The starting design is a 76-residue minibinder whose three helices sit against a Ligase-CoA domain-containing protein from Nanoarchaeota.

Target sequence: MVIYIYTNGGGEGVLTTDALEENNIKIEETPEDVKEKLKSILPSFASFHNPIDTTAQANEDQYIEGLKILLNDPRTEGIIAILLPQLPFFTEKFPEKLSKIINKKIPLVFLIYGGGFTEQIKIYVEEYLPVFESPEEAAKALSFLLRLKRNNWI

Starting binder sequence: MSRRDRLLERRLKIVAAIIEWFKEDIENADEEDEDAEEILELVEELYDIAKEAFDAGEPVSDKGRQMILLITQLKD

Helix 1 reaches target Glu127, Trp153 and Ile154, while helix 2 lies against target Phe144, Arg147 and Trp153. Helix 3 contacts the target loops around Lys104 and Pro130, as well as the helix bearing Phe144. All structures and outcomes here are computed predictions, not measurements, and real binding may differ. Each trial mutates the parent, meaning the best binder design so far.

Problem 1. Can Arg11His be regarded as beneficial for engagement of the target?

Solution. No, it is predicted to be highly detrimental. In the parent, Arg11 on helix 1 hydrogen-bonds to the backbone of target Glu127, whereas the variant cannot be placed reliably on the target. Histidine is probably too short to keep that bond.

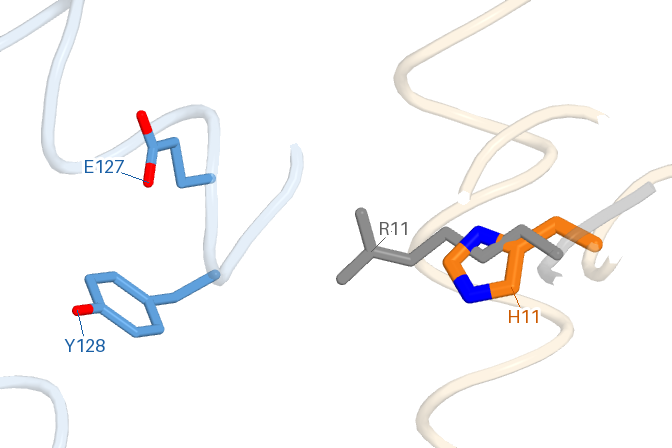
Arg11His beside target Glu127 and Tyr128, with the old side chain gray, the new one orange and target residues blue. Here and below, any dashes link polar atoms that lie close in one sampled model; a bond that most other predictions lack is treated as absent in the text.

Problem 2. Relative to the parent, is the variant with Ile18Leu, Phe22Pro and Leu74Glu a tighter or a looser binder?

Solution. Far looser, by prediction, with no dependable bound arrangement. The parent's Ile18 and Phe22 rest on target Ile154 and Trp153, respectively, and its Leu74 nestles among target Lys104, Lys105, Pro107, Lys149 and Ile154. Proline may disrupt helix 1, and glutamate may resist burial, but their effects cannot be separated here.

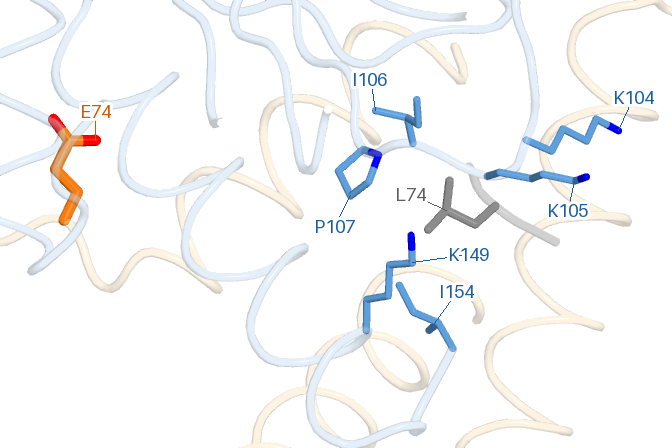
Leu74Glu overlaid on the parent's pose, near target Lys104, Pro107 and Lys149.

Problem 3. What do Phe22Leu, Leu69Tyr and Lys75Ala do to the strength of the complex?

Solution. They are expected to weaken it greatly. In the parent, Phe22 meets target Trp153, Lys75 meets target Ile154, and Leu69 skims the target from Glu126 to Pro130. The shorter side chains at 22 and 75 may sacrifice packing, but no trustworthy complex emerges and no single mutation can be blamed.

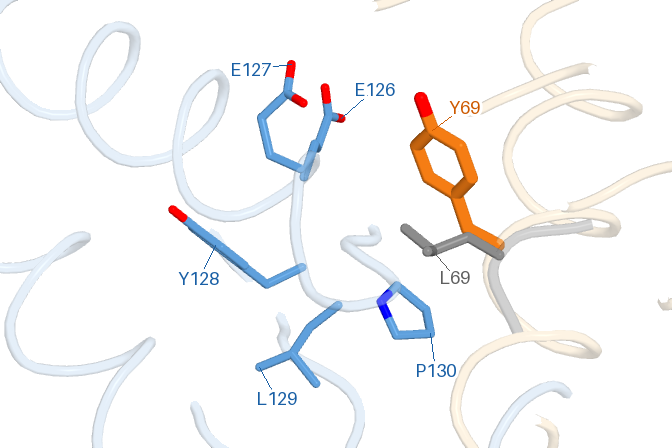
Leu69Tyr beside the target stretch from Glu126 to Pro130.

Problem 4. Can Asp25Val be regarded as beneficial for engagement of the target?

Solution. Yes, the predicted benefit is large, and this variant becomes the parent. Both side chains, on helix 1, only graze target Asn152 and Trp153. However, binder Trp21 gains a hydrogen bond to the backbone of target Asn152 and contact with target Ile154. Binder Val43 and Ile71 lose contact with target Phe144, as does binder Leu74 with target Ile154. Removing a charge beside a nonpolar patch may let helix 1 settle more favorably.

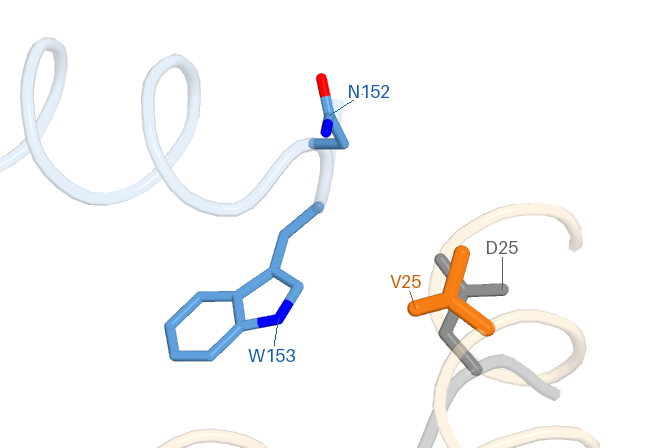
Asp25Val next to target Asn152 and Trp153.

Problem 5. Is the Phe22Met variant a tighter or a looser binder than the parent?

Solution. It is modelled as tighter and is carried forward. Methionine keeps phenylalanine's contact with target Trp153, and its flexibility may help its neighbors adjust. Binder Val25 now meets that tryptophan too, binder Glu38 forms a salt bridge with target Arg147, and binder Leu42 reaches target Phe144, although binder Trp21 gives up its recent gains.

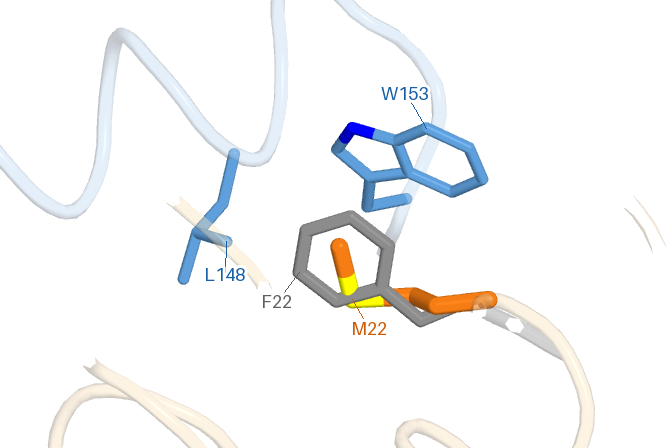
Phe22Met with target Leu148 and Trp153.

Problem 6. What does Leu74Lys do to the strength of the complex?

Solution. It weakens the predicted complex severely. The parent's leucine, on helix 3, lies against target Lys104, Lys105, Pro107 and Lys149, while the variant finds no convincing placement. The hydrocarbon stems of those lysines can accommodate leucine, but their charged tips probably repel another lysine.

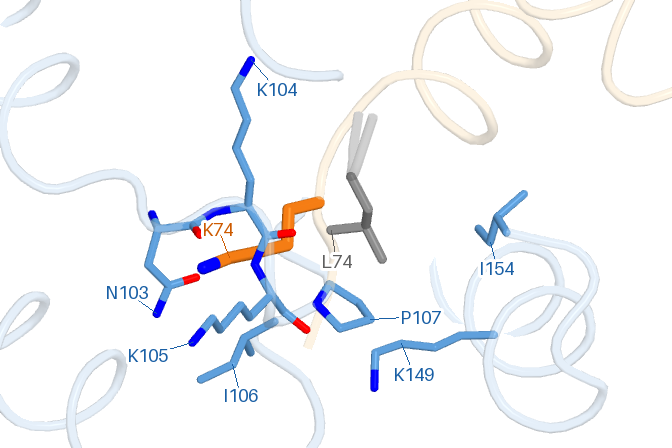
Leu74Lys overlaid on the parent's pose, among target Lys104, Lys105, Pro107 and Lys149.

Problem 7. Can Arg3His be regarded as beneficial for engagement of the target?

Solution. No, it is computed to be inconsequential, and the parent stays. Arg3 on helix 1 forms a salt bridge with target Glu127, whereas histidine makes no lasting contact. This pairing near the binder's tip apparently contributes little.

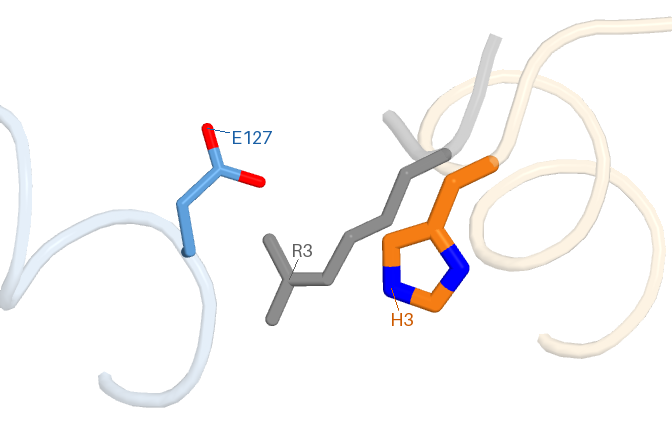
Arg3His near target Glu127.

Problem 8. Relative to the parent, is the Ile39Leu variant a tighter or a looser binder?

Solution. Tighter, according to the prediction, so Leu39 is kept. On helix 2, isoleucine touches target Arg147 and Trp153, while leucine touches target Phe144, Arg147 and Leu148. Binder Leu46 also gains contact with target Phe144. Moving the side chain's branch outward seems to improve the fit against the target helix.

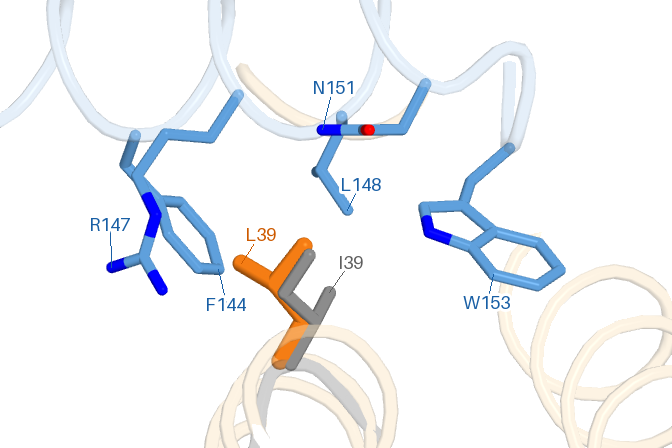
Ile39Leu with target Phe144, Arg147, Leu148 and Trp153.

Problem 9. What does Ile18Leu do to the strength of the complex?

Solution. Nothing notable is predicted, so Ile18 remains. Leucine retains contact with target Ile154 and adds target Trp153, while binder Arg4 comes to rest against target Glu127. Extra contacts thus need not improve a design. The result also suggests that the other mutations caused the setback in trial 2.

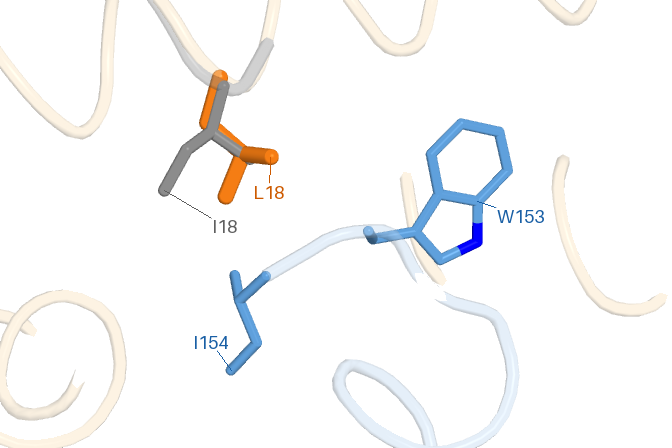
Ile18Leu beside target Trp153 and Ile154.

Problem 10. Can Gln73Ile be regarded as beneficial for engagement of the target?

Solution. No, it is expected to be detrimental. Gln73 on helix 3 hydrogen-bonds to the backbone of target Leu108 and leans on target Pro130. Isoleucine has no polar side-chain group and merely brushes target Lys104 and Tyr128. Binder Leu74 picks up target Leu145 and Ile154, but this apparently fails to compensate.

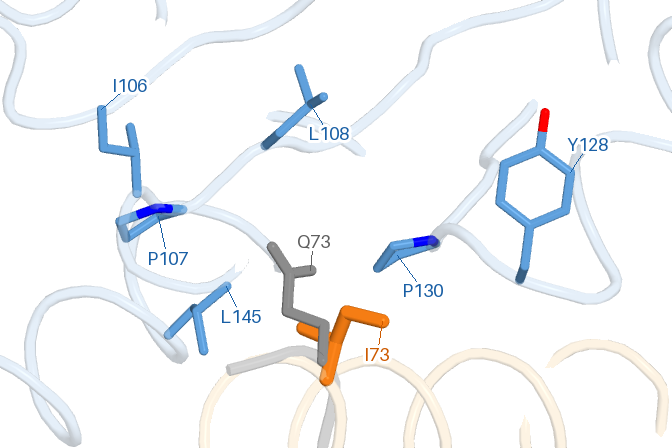
Gln73Ile with target Pro107, Leu108, Tyr128 and Pro130.

Problem 11. Is the Leu74Ala variant a tighter or a looser binder than the parent?

Solution. It is computed to be much looser. Leucine fills the space among target Lys104, Lys105, Pro107 and Lys149, whereas alanine scarcely reaches the first of these. Binder Ile18, Leu46 and Gln66 also lose contacts with target Ile154, Phe144 and Glu126, respectively. Together with Leu74Lys, this suggests that the position needs both bulk and nonpolar character.

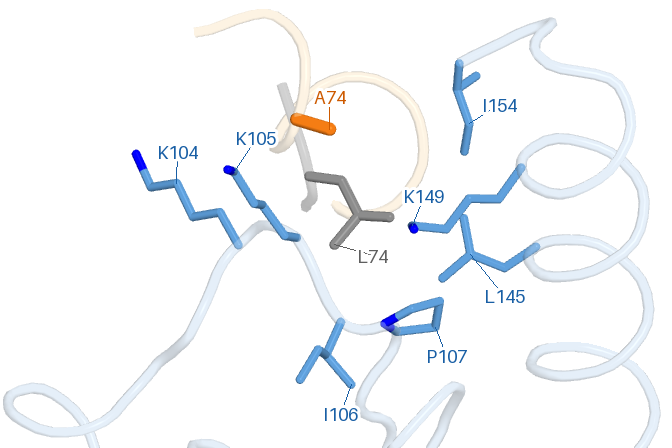
Leu74Ala among target Lys104, Lys105, Pro107 and Lys149.

Problem 12. What do Met22Glu, Val25Tyr and Leu39Arg do to the strength of the complex?

Solution. They are predicted to weaken it drastically, leaving the binder's position uncertain. The parent's Met22 and Val25 cover target Trp153, and its Leu39 meets target Phe144, Arg147 and Leu148. Burying charge, crowding the tryptophan and placing arginine beside arginine are all plausible causes, though none is isolated.

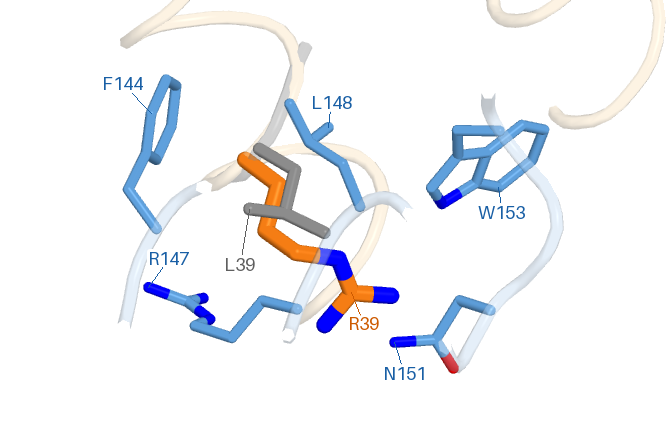
Leu39Arg overlaid on the parent's pose, near target Phe144, Arg147 and Leu148.

Problem 13. Can Leu69Phe be regarded as beneficial for engagement of the target?

Solution. No, the modelled effect is detrimental. Leu69 on helix 3 lies along target Tyr128, Leu129 and Pro130, and phenylalanine extends that contact to target Glu127. Yet binder Arg4 loses its salt bridge to that glutamate, and binder Arg11 and Gln66 lose hydrogen bonds to the target backbone at Glu127 and Glu126. The larger ring may push these polar partners apart.

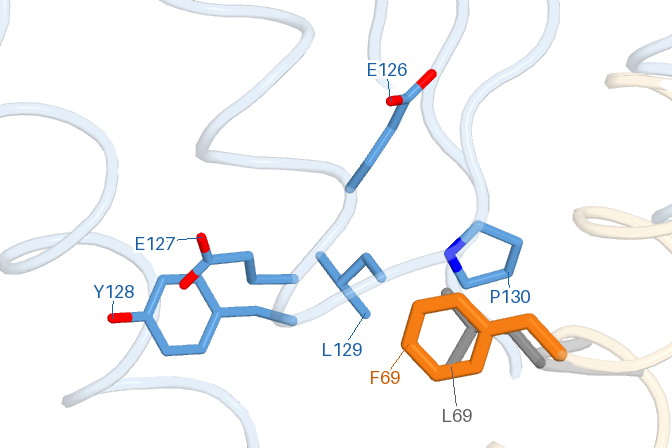
Leu69Phe along target Glu127, Tyr128, Leu129 and Pro130.

Problem 14. Relative to the parent, is the Val25Leu variant a tighter or a looser binder?

Solution. Far looser, in the prediction. Both side chains contact target Trp153. Binder Trp21 regains its hydrogen bond to target Asn152 and binder Leu39 reaches target Trp153, while binder Leu46 loses target Phe144. Leucine may be too large here, but these contacts do not explain so steep a drop.

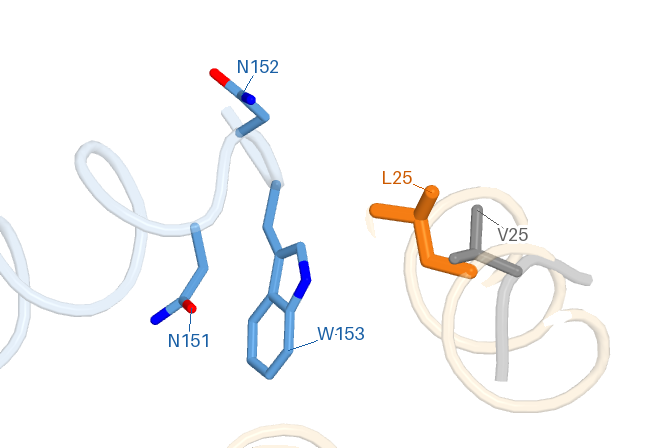
Val25Leu beside target Asn151, Asn152 and Trp153.

Problem 15. What do Met22Phe, Leu70Tyr and Lys75Tyr do to the strength of the complex?

Solution. They are expected to weaken it sharply, and no reliable binding mode appears. The parent's Met22 and Lys75 touch target Trp153 and Ile154, respectively, and its Leu70 fits among target Pro130, Ala141 and Leu145. Tyrosine may overfill that space, and Met22Phe reverses an earlier gain, but each mutation's share is unknown.

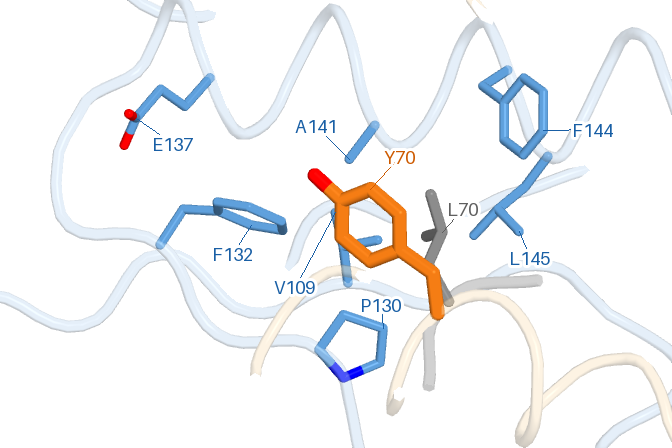
Leu70Tyr among target Pro130, Ala141, Phe144 and Leu145.

Problem 16. Can Asp35Glu, Leu46Ile and Leu70Ala together be regarded as beneficial for engagement of the target?

Solution. Yes, they are predicted to be beneficial, and all are kept. On helix 2, Glu35 preserves the salt bridge to target Arg147, and Ile46 preserves contact with target Phe144. On helix 3, Ala70 still touches target Pro130 and Leu145 but no longer Ala141. Binder Leu74 gains target Ile106, while binder Ile18 loses target Ile154. The helices may seat more comfortably, though no one mutation can take the credit.

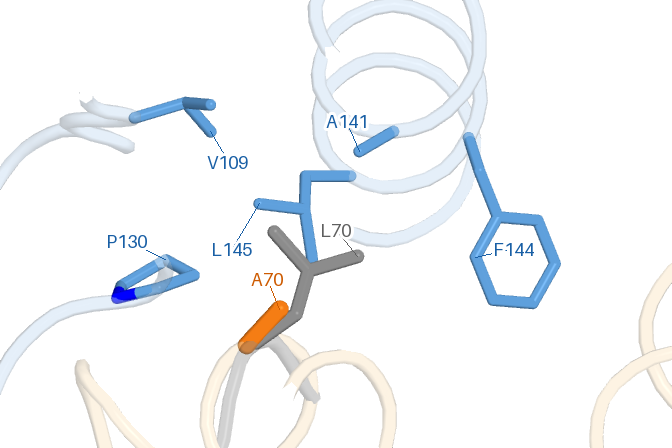
Leu70Ala with target Pro130, Ala141 and Leu145.

This variant is the best overall, with much stronger predicted binding than the start. It carries Phe22Met, Asp25Val, Asp35Glu, Ile39Leu, Leu46Ile and Leu70Ala.

Final binder sequence: MSRRDRLLERRLKIVAAIIEWMKEVIENADEEDEEAEELLELVEEIYDIAKEAFDAGEPVSDKGRQMILAITQLKD

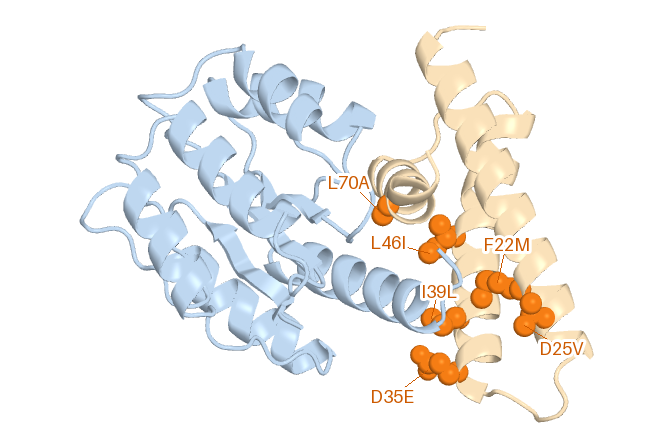
The final complex, with the target pale blue, the binder pale orange and side chains that differ from the start as orange spheres.

Against this target, the predictions favor nonpolar side chains of closely matched size. On the binder, that means methionine at 22 and valine at 25 against target Trp153, leucine at 39 against target Phe144 and Leu148, and leucine at 74 among the target's lysines and Pro107. They also favor polar side chains that reach the target backbone, as binder Arg11 and Gln73 do. Acidic binder residues at 35 and 38 pair with target Arg147, and alanine suffices at binder position 70, at least alongside Glu35 and Ile46.

The predictions argue against histidine at binder position 11, aspartate or leucine at 25, phenylalanine at 69, isoleucine at 73, and a charged or very small side chain at 74. Added packing appears to be a poor trade when it costs hydrogen bonds to the target's backbone.